# Minibinder design against ribosome-binding factor A

The target was bacterial ribosome-binding factor A.

Target sequence: MDNKNRPFKRKDRVSELIWHELGTLILREVEFENAIVTITKVELSDKLDFVKIFVSILPESQEEEALRVLNTRRPYLQSMLLRKINIRPMPTLDFRIDRGTLNAAGVERALLEK

Starting minibinder: SEEEEERLEFFGQIAFNIFMPIFLDLPKKKRKKFVKVLYKLLDSKDEKDYEKLKKLVKRKQAKKMLALAYQIIKNHDIDTEEMKEELKKAEKQ

Predicted structure:
Amino acid sequence: MDNKNRPFKRKDRVSELIWHELGTLILREVEFENAIVTITKVELSDKLDFVKIFVSILPESQEEEALRVLNTRRPYLQSMLLRKINIRPMPTLDFRIDRGTLNAAGVERALLEK
Amino acid sequence: SEEEEERLEFFGQIAFNIFMPIFLDLPKKKRKKFVKVLYKLLDSKDEKDYEKLKKLVKRKQAKKMLALAYQIIKNHDIDTEEMKEELKKAEKQ
Repeated sequence: MDNKNRPFKRKDRVSELIWHELGTLILREVEFENAIVTITKVELSDKLDFVKIFVSILPESQEEEALRVLNTRRPYLQSMLLRKINIRPMPTLDFRIDRGTLNAAGVERALLEK
Repeated sequence: SEEEEERLEFFGQIAFNIFMPIFLDLPKKKRKKFVKVLYKLLDSKDEKDYEKLKKLVKRKQAKKMLALAYQIIKNHDIDTEEMKEELKKAEKQ
């Protein structure tokens, strides 16, 4: 089989929408002074009451600050996301650090080299 | 090797996670050109193509993310086929 990724079920489709819309909202609306923040995975709970948003934050030293900024802006981001997706009730955003750190360290080192 | 295949997929996914939000933030009329230049950059890895792509992006945060993505593309082999398919699909929506 040339592609192992199959079309997503209804829950996976909602996760993809959240990934797309939230990614652009964070890019537009949240400023990170000394970090680059990307969404790496979106996991919607089975009951649709919470959604885990896994983020990669570079450099690693900025993880706690960037996560704090995200959590400060979470109510605003949740409100804006509801307007774009119109899922009721809207799952509560739960920001988590993606700990693929060995490969993230490689990316960070590449940024520091000329 | 199996380890190298995993690295290919990993760096490809990181680059895609950067490109997709930048792409989606563009006005729809600019998305087709962004994809065209991005496809060229993925094959060429030339700084000239990166500069063309950067000119399509106005947000300072997006330019920082784009610089990271270019460093990944330049320094690592990545699997681009799935990324191309997903960006093309998103462009038509």

All structures and binding effects below are computed predictions, and none was measured in an experiment.

## Round 1: R7A and R59Q

Together, R7A in the binder's helix 1 and R59Q in a loop were predicted to be deleterious. Position 7 had no steady target contact before or after. R59 had rested against target L27 and R28, whereas Q59 only grazed them. Glutamine removed the like charge beside R28, but the lost packing may have mattered more. The pose also shifted, with binder F10 reaching target L102 and binder N17 leaving target W19. Neither mutation was tested alone, and neither was kept.

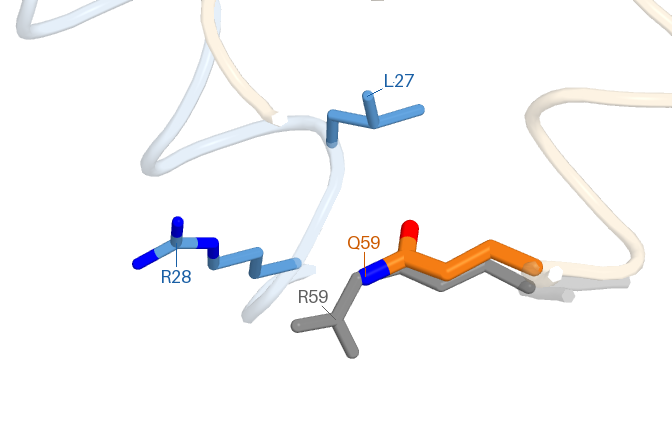
R59Q beside target L27 and R28, with the old side chain in gray, the new one in orange and target residues in blue. Throughout, dashed lines are the polar contacts of just the one model drawn; some don't hold up in repeat predictions, and the text doesn't count them.

## Round 2: H76F

H76F, in a binder loop, made the design far less likely to bind, by the model. H76 had no steady contact with the target, and the variant could not be placed with confidence, so the contacts do not explain the result. The starting design remained the running best.

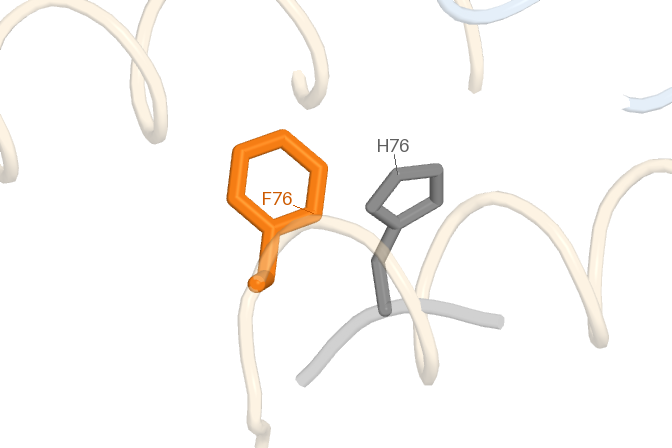
H76F laid onto the earlier design's pose, with no target residue close enough to draw.

## Round 3: K64R

The prediction for K64R, in binder helix 4, was about neutral. Lysine had only brushed target E33 and I36. Arginine, with its broader hydrogen-bonding head, bonded to the backbone of target F32 and E33 and lay against I36 and L112. Binder Q61 also gained a bond to the backbone of target L27, but binder L68 lost target L111, which may have offset the gains. The running best was unchanged.

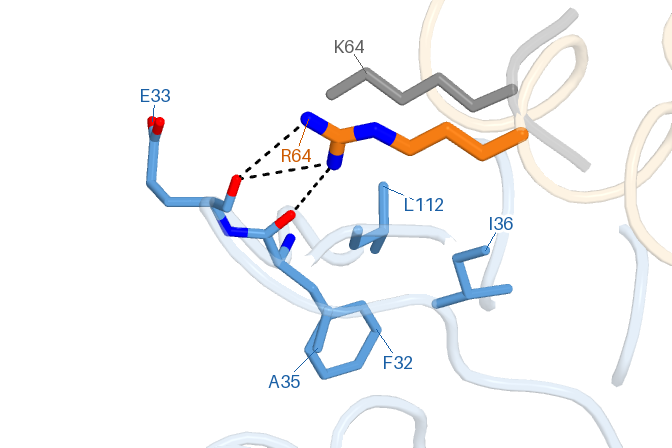
K64R with target F32, E33, A35, I36 and L112.

## Round 4: P21A

P21A, in binder helix 1, was predicted to be strongly deleterious. The proline had sat against target G23, where the absence of a side chain leaves room on the helix surface. Alanine made only glancing contact with target G23, T24 and L27. The pose moved, and binder L68 lost target V107, although binder Q61 gained a bond to the target L27 backbone. The ring probably filled this spot better, or shaped helix 1 to fit, and P21 stayed.

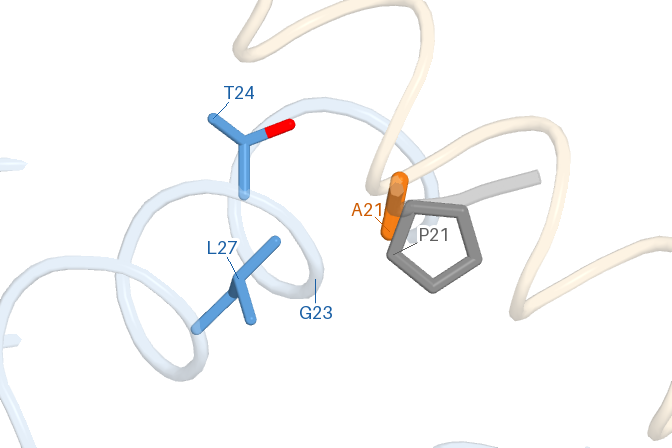
P21A with target G23, T24 and L27.

## Round 5: D25E

With D25E in helix 1, the binder was much less likely to bind, by the model. D25 had touched target L27 and formed a salt bridge with target R28. Glutamate kept the charge but added a methylene, and the model found no reliable placement for the variant. This suggests that reach matters here as well as charge. D25 was retained.

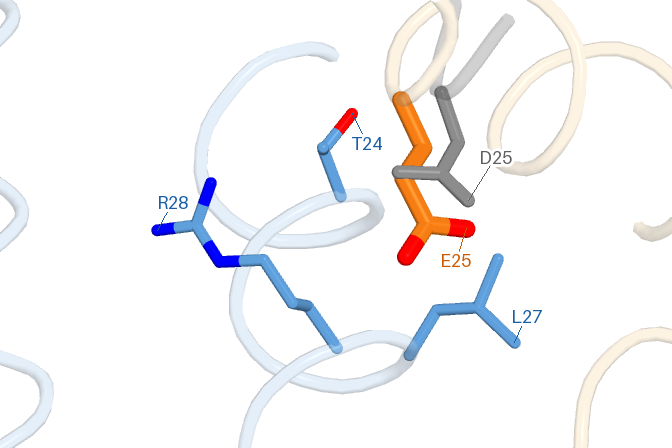
D25E with target T24, L27 and R28.

## Round 6: L24I

The model predicted a strongly deleterious effect for L24I, also in binder helix 1. Both side chains lay against target H20 and T24, but the pose changed. Binder N17 lost target W19 and binder L68 lost target V107, while binder E82 gained a salt bridge with target R6. Isoleucine branches closer to the backbone, which may have altered how the helices met. The mutation was dropped.

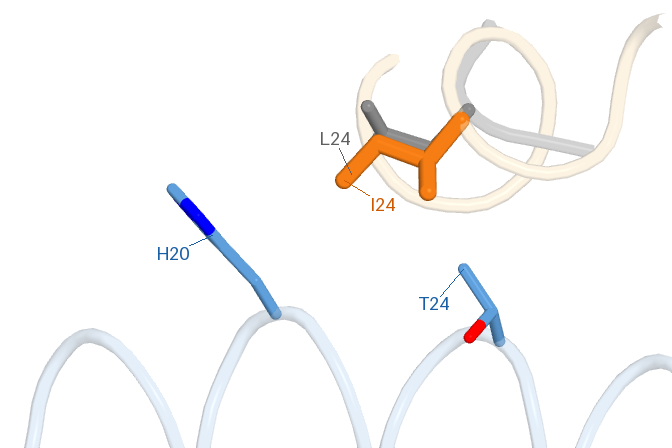
L24I with target H20 and T24.

## Round 7: I22L and K64F

Combining I22L in binder helix 1 with K64F in helix 4 left the design far less likely to bind, by the model. I22 had only skimmed target L27, as K64 had E33 and I36, and the variant's placement was uncertain. Phenylalanine cannot donate side-chain hydrogen bonds to the nearby target loop, but I22L may also have contributed. Both were discarded.

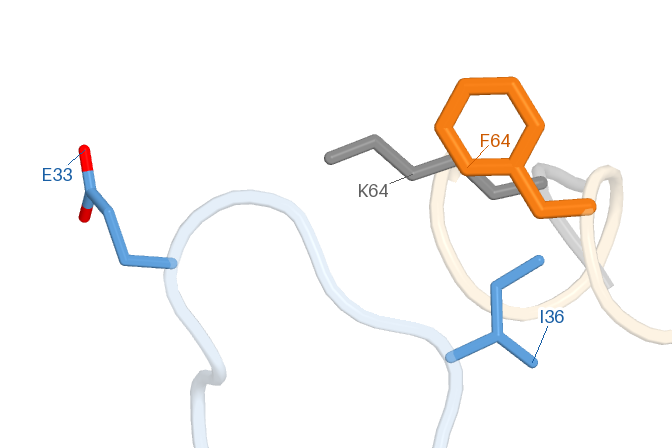
K64F with target E33 and I36.

## Round 8: N17S and Q71K

N17S in binder helix 1 and Q71K in helix 4 were together predicted to be beneficial. N17 had leaned on target W19, whereas the smaller serine hydrogen-bonded to the backbone of I39, in a target strand. Position 71 touched target L111 before and after.

The pose shifted. Binder Q13 now lay against target T40 and bonded to its backbone, binder Q61 bonded to the backbone of target A35, and binder L68 lost target V107. A short polar side chain may have let helix 1 settle against the strand, though neither mutation was isolated. Both were carried forward in the new running best.

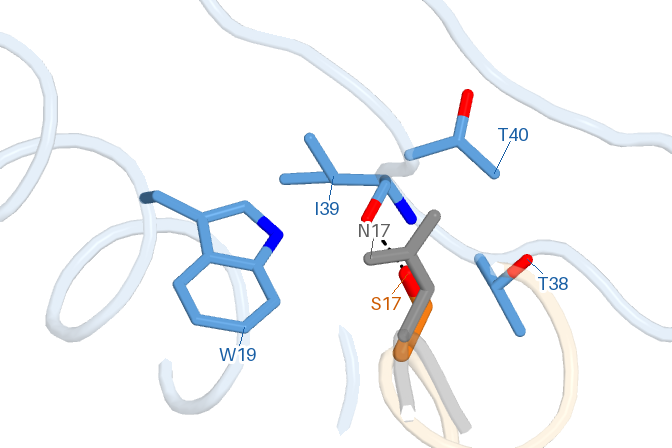
N17S with target W19, T38, I39 and T40.

## Round 9: L68V

L68V, in binder helix 4, came out roughly neutral in the prediction. Leucine had nestled against target I36 and L111, while the shorter valine scarcely reached I36 and L58. Binder M65 picked up contact with target I36, perhaps compensating, and binder Q13 lost its packing against target T40. The running best kept L68.

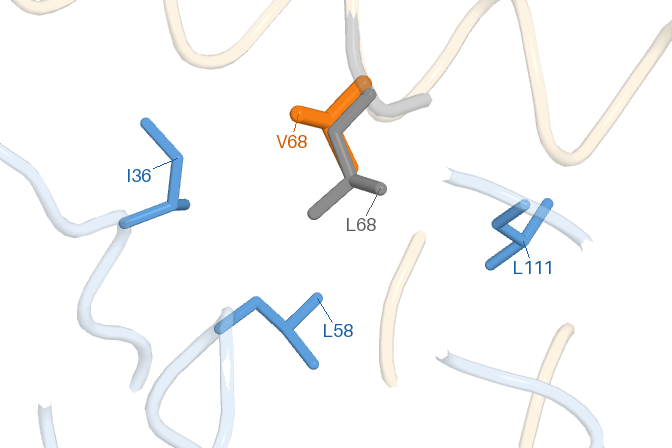
L68V with target I36, L58 and L111.

## Round 10: E6R and K64L

The pairing of E6R in binder helix 1 and K64L in helix 4 was predicted to be highly deleterious. E6 had touched target T101, and K64 had been at the fringe of target E33 and I36. The model could not settle on a pose for the variant. As in round 7, a hydrophobic residue at position 64 came with a large predicted loss, but again alongside another mutation. Neither was kept.

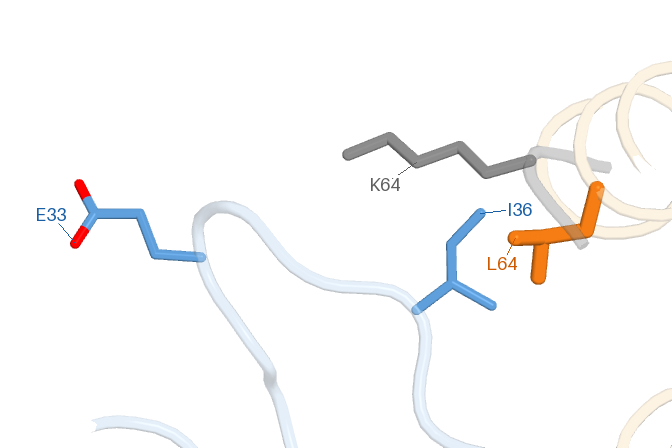
K64L laid onto the earlier design's pose, with target E33 and I36.

## Round 11: K64R

K64R, now on the design carrying S17 and K71, made the binder more likely to bind, by the model. Where lysine had hardly reached target E33 and I36, arginine hydrogen-bonded to the backbone of target F32 and A35. Neighboring binder Q61 gave up its A35 bond and engaged the backbone of target L27, V30 and F32.

The two side chains thus appeared to share the exposed backbone of this target loop. The same mutation had been about neutral in round 3, so its value may have depended on the pose reached in round 8. R64 joined the running best.

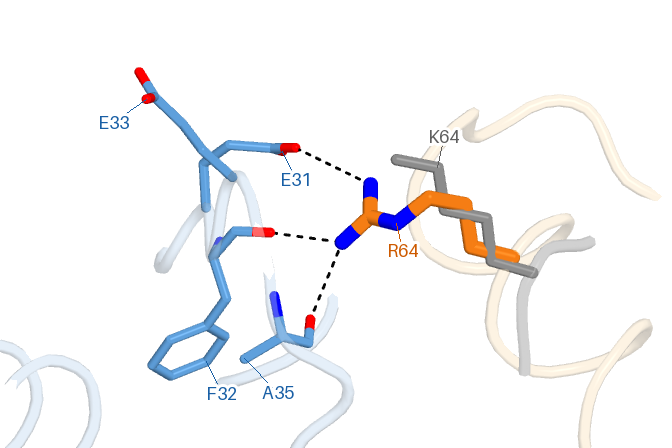
K64R with target E31, F32, E33 and A35.

## Round 12: R59F

A strongly deleterious effect was predicted for R59F in the binder loop. Arginine had spanned target L27 and R28, but phenylalanine touched only R28. Binder Q61 also lost its packing against target L27 and binder R7 left target L102, while binder D25 gained packing against target R28. As in round 1, removing the like charge brought no net gain, which suggests that arginine's long reach across L27 was more important. R59 stayed.

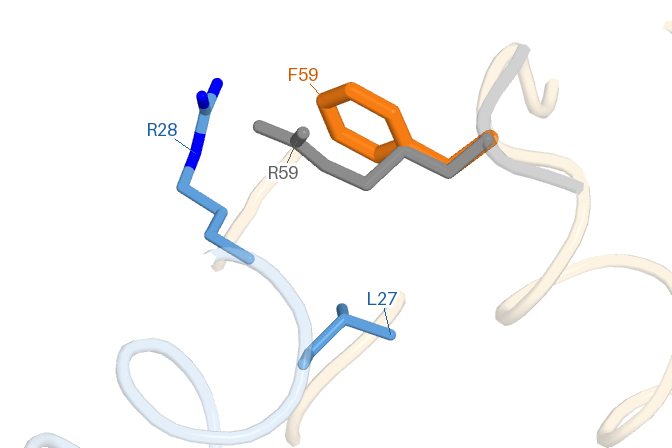
R59F with target L27 and R28.

## Round 13: E6R and E82D

E6R in binder helix 1 with E82D in helix 5 was predicted to be about neutral. Binder position 6 still touched target T101. The shorter D82 kept the salt bridge with target R6 but lost the hydrogen bond and packing with target N3, while binder H76 gained a bond to the backbone of target A110. That E6R was tolerated here points toward K64L as the problem in round 10, although the backgrounds differed. The running best did not change.

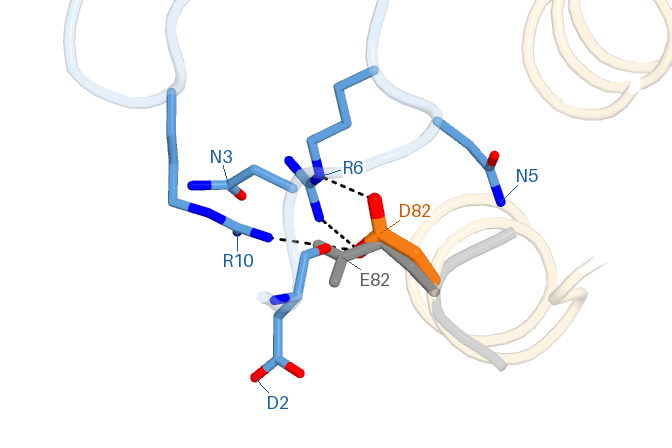
E82D with target D2, N3, N5, R6 and R10.

## Round 14: D25T and E86D

By the model, D25T in helix 1 and E86D in helix 5 left the binder far less likely to bind. T25 lay against target T24 and L27 but, being uncharged, lost the salt bridge with R28. D86 had no steady contact, giving up both the bridge with target R6 and the like-charge approach to target E16.

Binder R7 and F10 also lost packing, with target L102 and with D98 and V107 respectively, although binder R64 and M65 gained contact with target I36. Either lost salt bridge could have contributed, and neither mutation was kept.

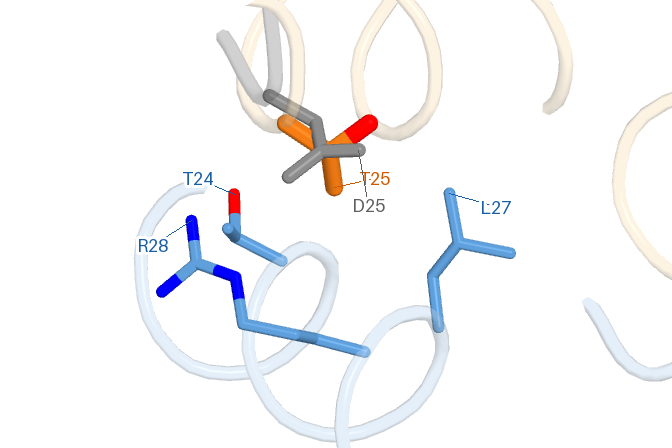
D25T with target T24, L27 and R28.

## Round 15: E5R and D79S

E5R in binder helix 1 and D79S in a loop were jointly predicted to be very deleterious. Position 5 had no steady contact either way, and position 79 lost only a faint one with target N5. Elsewhere, binder R7, F10 and I18 lost contact with target L102, D98 and T38, respectively. The local contacts do not explain so large an effect, though the pair did make the binder more positive. Both were set aside.

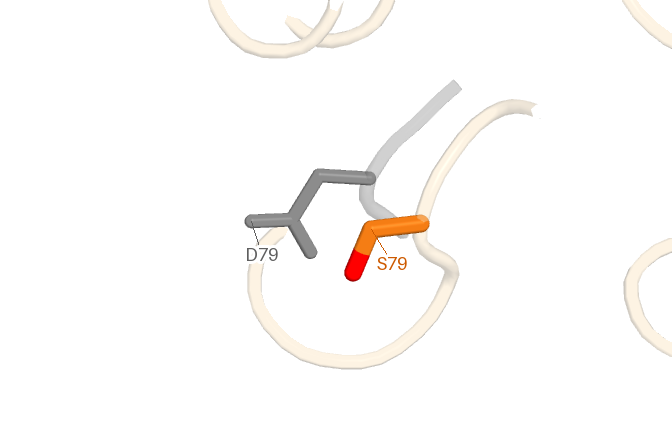
D79S with the old binder laid onto the new pose and no target residue close enough to draw.

## Round 16: Q61M

Q61M, in binder helix 4, made the design much less likely to bind, by the model. Q61 had rested on target L27 and hydrogen-bonded to the backbone of L27, V30 and F32. Methionine is similar in size but lacks the amide, and the variant could not be positioned reliably. Those bonds were probably an important anchor, and Q61 was retained.

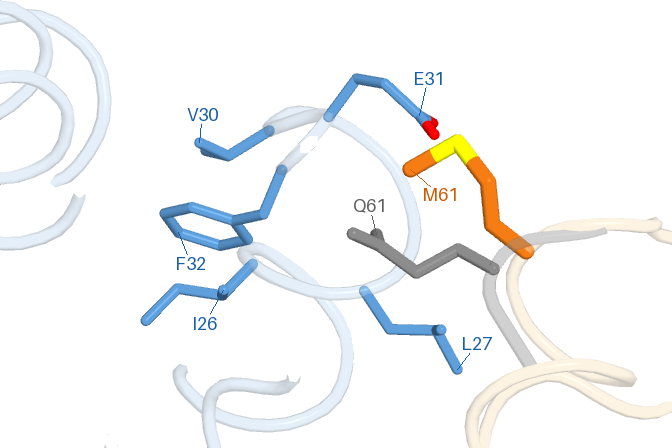
Q61M laid onto the earlier design's pose, with target I26, L27, V30, E31 and F32.

## Final design

The best design overall came from round 11 and carried N17S, K64R and Q71K. By the model, it was far more likely to bind than the starting design, and its interface was predicted with confidence.

Final sequence: SEEEEERLEFFGQIAFSIFMPIFLDLPKKKRKKFVKVLYKLLDSKDEKDYEKLKKLVKRKQAKRMLALAYKIIKNHDIDTEEMKEELKKAEKQ

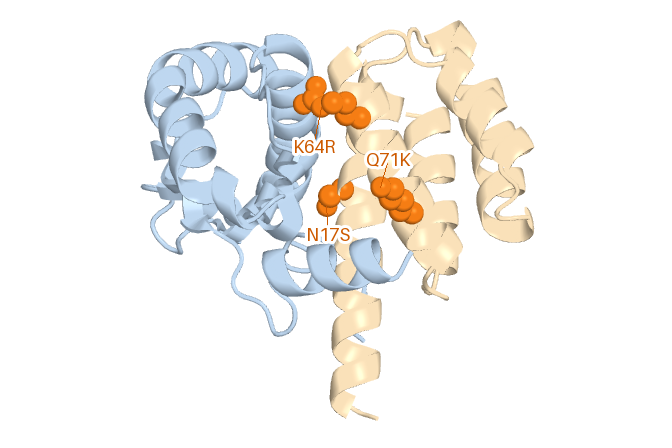
The final complex, with the target in pale blue, the binder in pale orange and side chains that differ from the start as orange spheres.

## What the target wants from a binder

The predictions favored polar side chains that reach exposed target backbone: binder Q61 and R64 along target L27 to A35, and S17 at target I39, though S17 was only tested together with K71. Against the target helix spanning H20 to R28, they favored specific shapes: proline at binder position 21, leucine at 24, a short acid at 25 for target R28, and arginine at 59 despite the like charge.

Binder F10, F11, I14, F16, I18 and M20 supplied hydrophobic packing but were never varied. Binder E82 and E86 paired with target R6. A shorter side chain was tolerated at 68, and at 82 alongside E6R.

The predictions argued against methionine at 61, phenylalanine at 59 and even the conservative L24I and D25E. Hydrophobic residues at 64 and the loss of the salt bridges at 25 and 86 were also disfavored, though only in paired mutations. Positions with little or no target contact were not necessarily free to change, as H76F and the E5R and D79S pair showed.